# Fitting a nanobody to a pyridoxamine 5'-phosphate oxidase N-terminal domain-containing protein

The surface this nanobody covers is a patch of strands rich in valine and isoleucine, bordered by polar loops and a short stretch of helix. It belongs to the target, a pyridoxamine 5'-phosphate oxidase N-terminal domain-containing protein.

Target sequence: MLEGKNFVYLATVNPDGTPQVTPTWVDTDGKFVLVNTAIGRVKHRNVKKNPNVALAITDQNNPYNLVVIRGKVVDQLTGRVADEHIDKMAKKYRGLDKYPNRSPGEQRVILKIEPTRVISR

Starting binder: EVQLVESGGGLVQPGRSLTLSCAASGFTSNTLLAGWYRQAPGKQRELVAAILLRRIFYADSVKGRFTISRDNAKNSIYLQMNSLRPEDTALYYCARFLEGYRRVRFVWGQGTQVTVSS

Predicted complex (target, then binder):
Amino acid sequence: MLEGKNFVYLATVNPDGTPQVTPTWVDTDGKFVLVNTAIGRVKHRNVKKNPNVALAITDQNNPYNLVVIRGKVVDQLTGRVADEHIDKMAKKYRGLDKYPNRSPGEQRVILKIEPTRVISR
Amino acid sequence: EVQLVESGGGLVQPGRSLTLSCAASGFTSNTLLAGWYRQAPGKQRELVAAILLRRIFYADSVKGRFTISRDNAKNSIYLQMNSLRPEDTALYYCARFLEGYRRVRFVWGQGTQVTVSS
């Protein structure tokens, strides 16, 4: 369950060149912007074919204070580290020890995004 | 609570240099972007220089003249402004865009005035 106050919006490029925008949580390891999703989702399939992405991040108290990051997915991490990371995100943004919204058989993936441009005013 | 305090502004002649400093108090390890913005009278605020994680970005108007740097031990960022022009006259704000701890948000300093004039 995703709540609007805690999202950034990730843009990816569909195979036909059209944009896709979805809400997500954001994290960092000090070098990359990190986004956790599931293998096989549209955004995951999109970045496998086209690693160019953009993030729109707004200040919850003033939506006119916004950062747009253009970036490139440069690595993907799966397995235990991705499972632990989505639980970390649930704790960080929801205060929950475990991410509650997994489907049976779902595999988590961390997208590592290298920023290439920033637009902010 | 994170607070930002800018210093180093002033009146200088064209061609001279200034260094701006911005000290942060409070927990800032979740900084996504730390940067300098400026706003001249009658103009929109603009991003001048930013550190986004390990990447540095500059506005085209200041490339080659301004340098942003960071000292994590002092929880501070700096803006070295060389070859100053009258067009650089503005109120300069330090900002940090924080991610985590239930939300993302900007924190702004109060600003420090830079005036470049003969």

All structures and binding outcomes here are predicted, not measured. Residues are numbered sequentially along each chain, not by an antibody scheme. Each design changes the best binder so far, called the incumbent.

## Design 1

Arginine 103 changes to aspartate and phenylalanine 106 to isoleucine, both in CDR3. Arg103 grazes target loops, while Phe106 rests on target Asn65, Leu66 and Val67 and makes a backbone hydrogen bond to Asp59.

The predicted effect on binding is strongly unfavorable. No reliable complex emerges, perhaps because lost aromatic packing and a reversed charge compound each other.

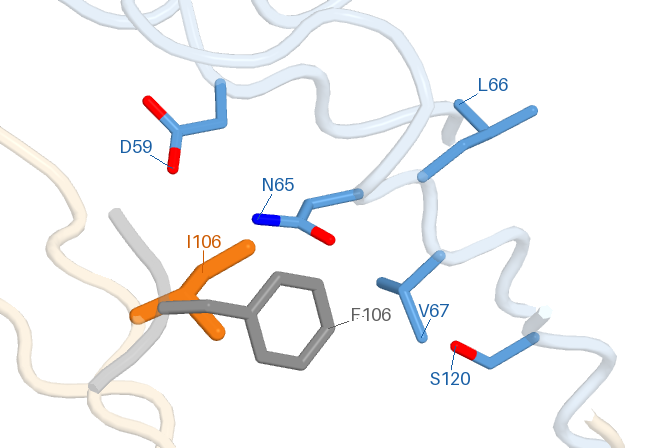
Phenylalanine 106 (gray) to isoleucine (orange), with target Asp59, Asn65, Leu66 and Val67 (blue). Here and below, any dashes link polar atoms that lie close in one sampled model; some don't hold up in repeat predictions, and the text doesn't count them.

## Design 2

Leucine 33 changes to threonine, leucine 53 to aspartate, glycine 100 to serine and arginine 105 to proline. Leu33 in CDR1 touches target Val67, and Leu53 in CDR2 nestles against target Thr28 and Gly30 through Val33. The other two make only glancing contact.

With these changes, predicted affinity falls steeply, and the binder's placement becomes uncertain. Polar groups at two hydrophobic contacts are a plausible cause.

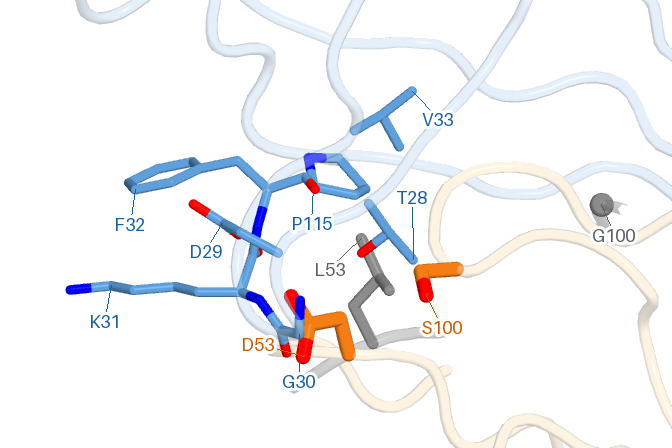
Leucine 53 to aspartate and glycine 100 to serine, laid onto the incumbent's pose, with target Thr28 through Val33.

## Design 3

Leucine 53 changes to tyrosine and phenylalanine 106 to leucine. The old residues cover separate patches, around target Val33 and Val67 respectively.

Computed affinity is greatly reduced, leaving no trustworthy contacts. Tyrosine may crowd the first patch while leucine underfills the second.

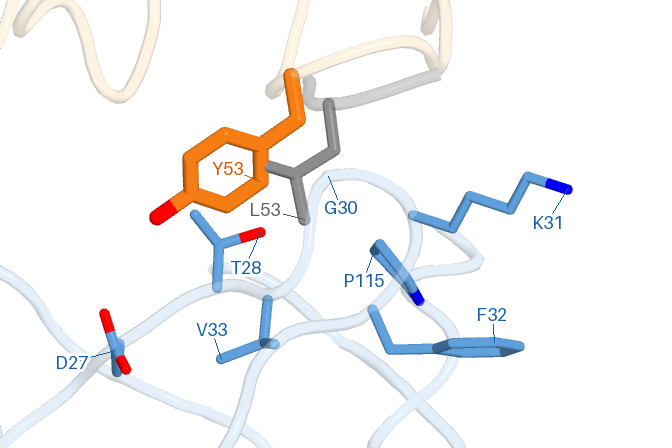
Leucine 53 to tyrosine, with target Thr28 and Gly30 through Val33.

## Design 4

Leucine 53 changes to arginine and arginine 54 to proline. Both old residues touch target Lys31, whose positive charge Arg54 shares.

The modelled consequence is a large loss, with no settled binding geometry. Burying a charge or constraining the CDR2 backbone may outweigh any relief from repulsion.

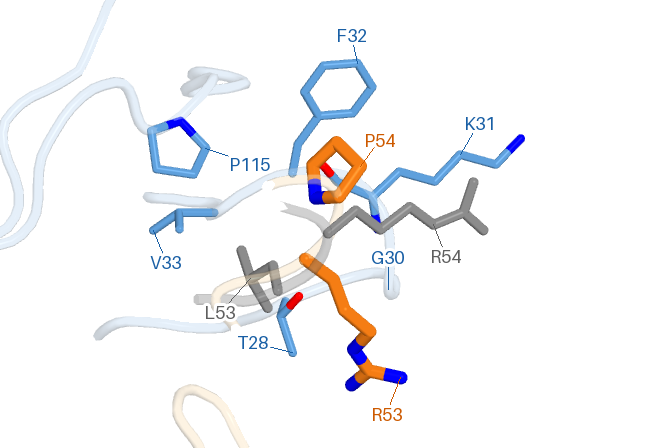
Leucine 53 to arginine and arginine 54 to proline, with target Gly30 through Val33.

## Design 5

Leucine 32 changes to methionine, leucine 53 to tyrosine, arginine 102 to tyrosine and arginine 103 to asparagine. Leu53 fills its patch beside target Val33, and the Arg102 backbone bonds to that of target Lys92. Leu32 and Arg103 only skim the surface.

The binder's hold is expected to loosen sharply, and its position is unresolved. Tyr53, shared with design 3, is a suspect, though not isolated.

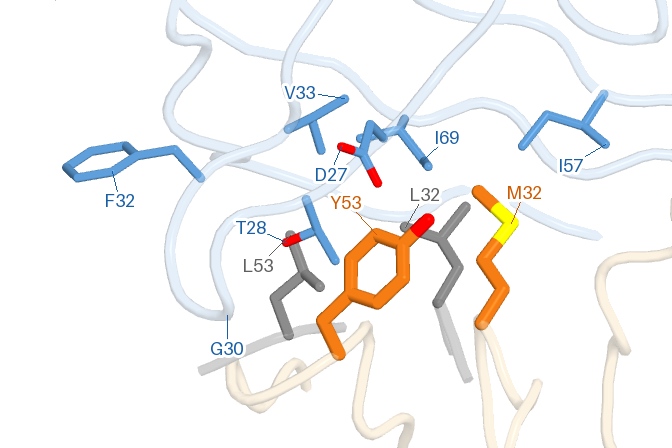
Leucine 53 to tyrosine and leucine 32 to methionine, with target Thr28, Val33, Ile57 and Ile69.

## Design 6

Arginine 54 changes to lysine, phenylalanine 57 to isoleucine, phenylalanine 97 to aspartate and arginine 103 to leucine. Binder Phe57 lies along target Pro115 through Val118, and Phe97 covers target Ile57 and Val67. Arg54 meets target Lys31, while Arg103 is peripheral.

This variant gives a large predicted loss and no dependable complex. Aspartate probably pays heavily for shedding water against hydrophobic strands.

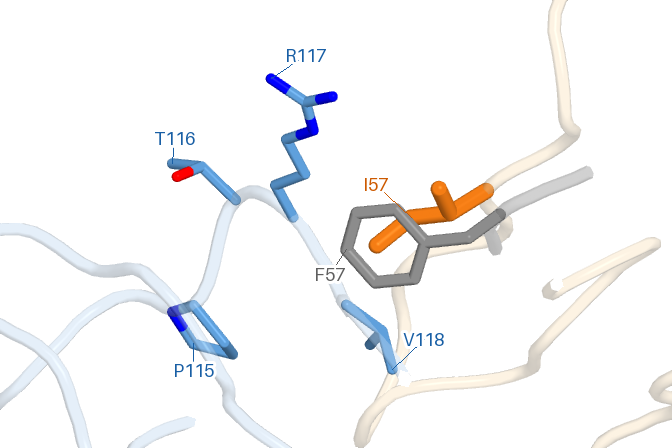
Phenylalanine 57 to isoleucine, with target Pro115 through Val118.

## Design 7

Leucine 32 changes to threonine and phenylalanine 97 to histidine. Leu32 brushes target Val33, Ile57 and Ile69, adjoining the patch under binder Phe97.

The computed effect is very unfavorable, with no clear docking arrangement. Histidine keeps a ring but may be too polar for this surface.

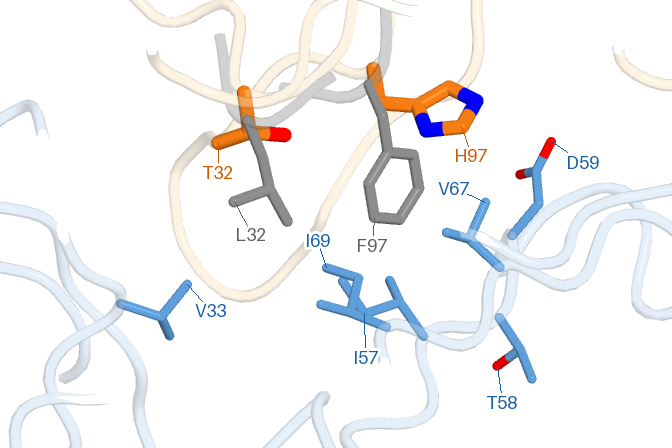
Phenylalanine 97 to histidine and leucine 32 to threonine, with target Val33, Ile57, Val67 and Ile69.

## Design 8

Valine 104 changes to threonine and phenylalanine 106 to isoleucine. Val104 sits on target Ile57, and Phe106 spans target Asn65 through Val67.

Predicted affinity falls. Thr104 makes only faint contact, Ile106 retains just target Asn65, and both seem to cover the strands less well. Because a complex persists with Ile106, Asp103 probably contributes to the larger loss in design 1.

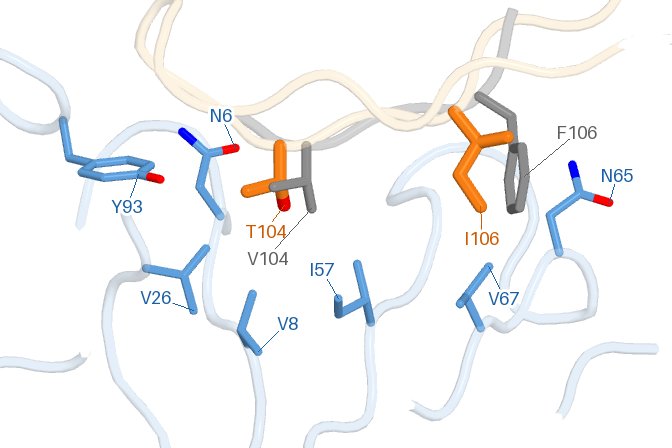
Valine 104 to threonine and phenylalanine 106 to isoleucine, with target Val8, Ile57, Asn65 and Val67.

## Design 9

Phenylalanine 97 changes to aspartate and arginine 103 to valine. Phe97 presses on target Ile57 and Val67, whereas Arg103 scarcely reaches target Asn6, Gln60 and Asn61.

Modelled affinity is much reduced, and the contacts cannot be assigned. As in design 6, charge against the hydrophobic strands is the likely problem. The starting binder remains the incumbent.

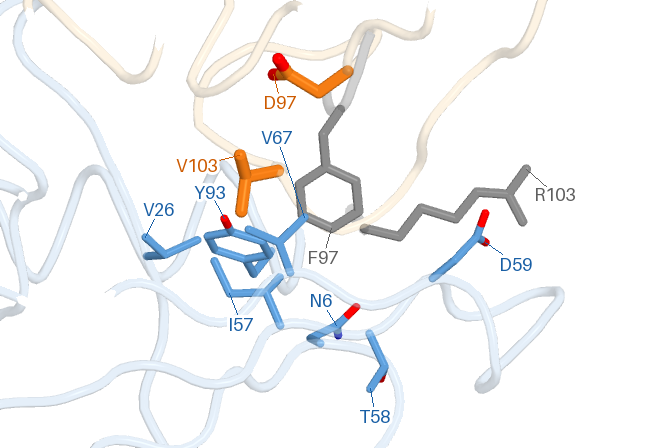
Arginine 103 to valine and phenylalanine 97 to aspartate, laid onto the incumbent's pose, with target Asn6, Ile57 and Val67.

## Design 10

Leucine 52 changes to valine and glutamate 99 to tyrosine. Leu52 contacts target Ile69, Pro115 and Val118. Glu99 touches target Thr28 and forms a salt bridge with Lys92, but lies near the target's negative Asp27.

The predicted result is a gain, and both changes carry forward. Val52 keeps target Pro115, while Tyr99 lies across target Val26 through Thr28 and hydrogen-bonds to Thr28. Added packing and relieved repulsion plausibly repay the lost salt bridge.

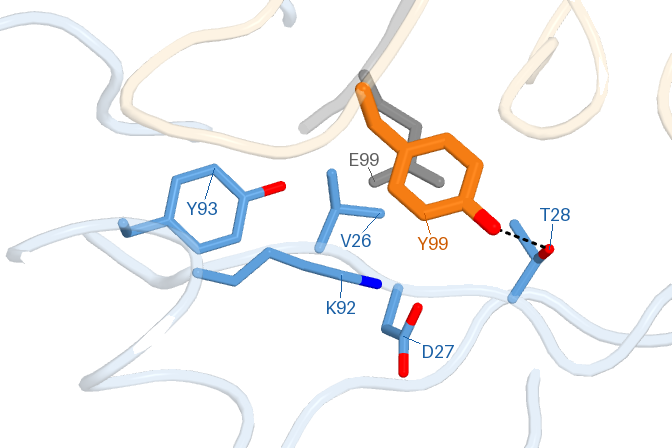
Glutamate 99 to tyrosine, with target Val26, Asp27, Thr28 and Lys92.

## Design 11

Arginine 54 changes to glutamine, phenylalanine 97 to isoleucine, tyrosine 99 to isoleucine and arginine 102 to glycine. In order, the old residues contact target Lys31, Val67, Val26 through Thr28, and the Lys92 backbone.

The hold is expected to tighten, making this the incumbent. Gln54, Ile97 and Gly102 preserve their contacts, while Ile99 keeps target Val26 and Thr28 without the hydrogen bond. Removing positive charge beside target Lys31 may help, but no single change can be credited.

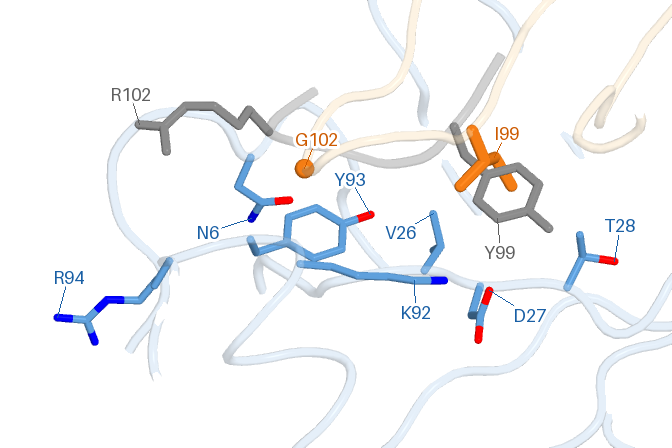
Tyrosine 99 to isoleucine and arginine 102 to glycine, with target Val26, Thr28 and Lys92.

## Design 12

Leucine 32 changes to threonine and arginine 105 to serine. Leu32 now rests on target Ile69, and Arg105 grazes target Gln60.

This variant loses predicted affinity. Thr32 hardly reaches target Ile69 and Ser105 has no lasting partner, suggesting that the shorter side chains give up useful packing.

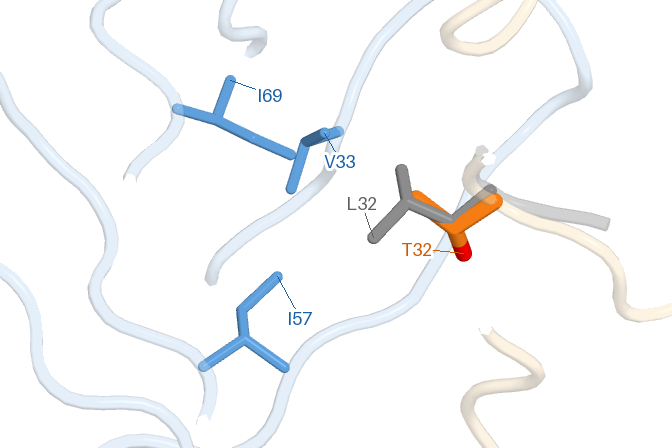
Leucine 32 to threonine, with target Val33, Ile57 and Ile69.

## Design 13

Leucine 32 changes to glutamine, arginine 55 to serine, valine 104 to isoleucine and arginine 105 to isoleucine. Arg55 forms a salt bridge with target Glu114 and bonds to the Pro115 backbone. The others touch target Ile69, Ile57 and, lightly, Gln60.

The computed effect is unfavorable. Gln32 shifts to target Thr28, Ile104 shifts to target Asn6, Ile105 disengages and Ser55 loses both bonds. The missing salt bridge and strand packing could each contribute.

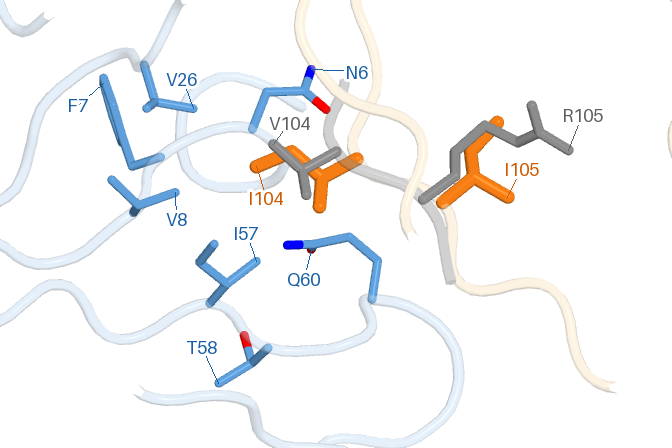
Valine 104 and arginine 105 to isoleucine, with target Asn6, Val8, Ile57 and Gln60.

## Design 14

Glutamine 54 changes to glutamate and glycine 100 to arginine. Gln54 leans on target Lys31, and Gly100 has no consistent contact.

Predicted affinity holds about level, so the incumbent stays. Glu54 touches target Lys31 without forming a salt bridge and Arg100 finds no partner, which may explain the tie.

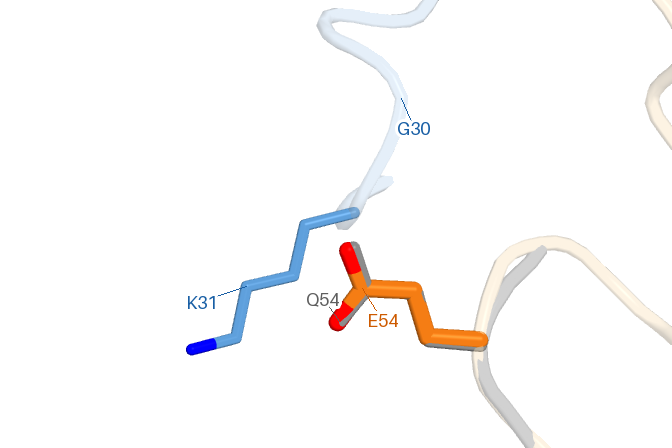
Glutamine 54 to glutamate, with target Gly30 and Lys31.

## Design 15

Isoleucine 99 changes to tyrosine and arginine 103 to glycine. Ile99 contacts target Val26 and Thr28, while Arg103 brushes target Tyr93.

Modelled affinity improves, and both changes are kept. Tyr99 hydrogen-bonds to target Asp27 and Thr28 and reaches the helix at Lys92 and Tyr93. New backbone bonds join binder Tyr101 to target Lys92 and binder Val104 to target Asn6. Gly103 touches little, but its flexibility may let CDR3 settle closer.

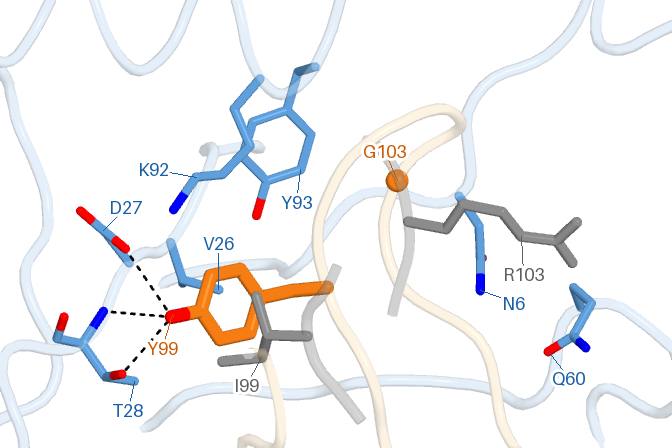
Isoleucine 99 to tyrosine and arginine 103 to glycine, with target Asn6, Asp27, Thr28, Lys92 and Tyr93.

## Design 16

Leucine 33 changes to aspartate and glycine 100 to glutamate. Leu33 now sits against target Val118, and Gly100 skims target Lys92 and Tyr93.

The predicted consequence is a large loss, with no credible complex. A carboxylate against valine is a likely cause, although Glu100 may also disturb CDR3.

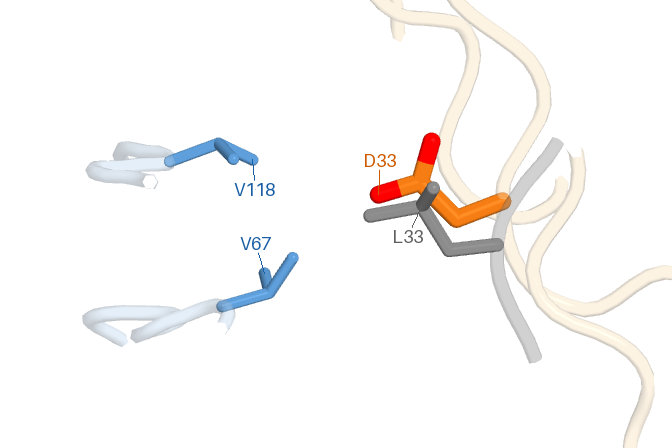
Leucine 33 to aspartate, with target Val67 and Val118.

## What the target wants

Design 15 is the best overall, with predicted binding far better than the start. It carries Val52, Gln54, Ile97, Tyr99, Gly102 and Gly103.

Final binder: EVQLVESGGGLVQPGRSLTLSCAASGFTSNTLLAGWYRQAPGKQRELVAAIVLQRIFYADSVKGRFTISRDNAKNSIYLQMNSLRPEDTALYYCARILYGYGGVRFVWGQGTQVTVSS

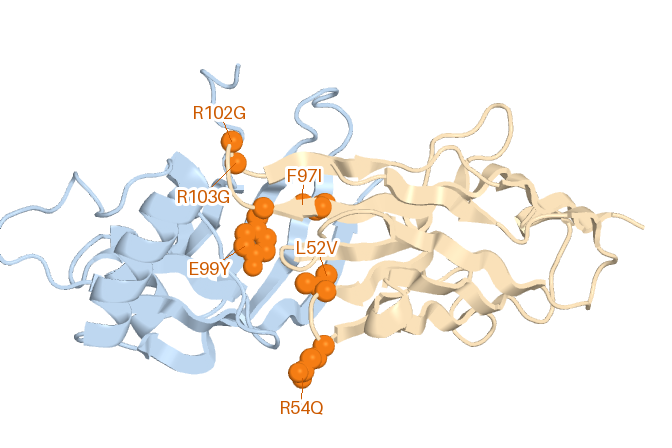
The final complex, with the target pale blue, the binder pale orange and side chains that differ from the start as orange spheres.

Since the changes come in groups, preferences at single positions are inferences. The predictions favor hydrophobic binder residues over the target's strands and adjoining loops: leucine at 32, 33 and 53, phenylalanine at 57 and 106, isoleucine or phenylalanine at 97, and valine at 104.

Around that core, they favor Tyr99 bonding to target Asp27 and Thr28, Arg55 pairing with target Glu114, a neutral or acidic residue at 54, and glycines at 102 and 103. The unvaried framework residues Tyr37, Arg45 and Trp108 add hydrogen bonds. The predictions disfavor polar or charged replacements in the core, especially at 33, 53 and 97, a bulky ring at 53, and a smaller side chain at 106.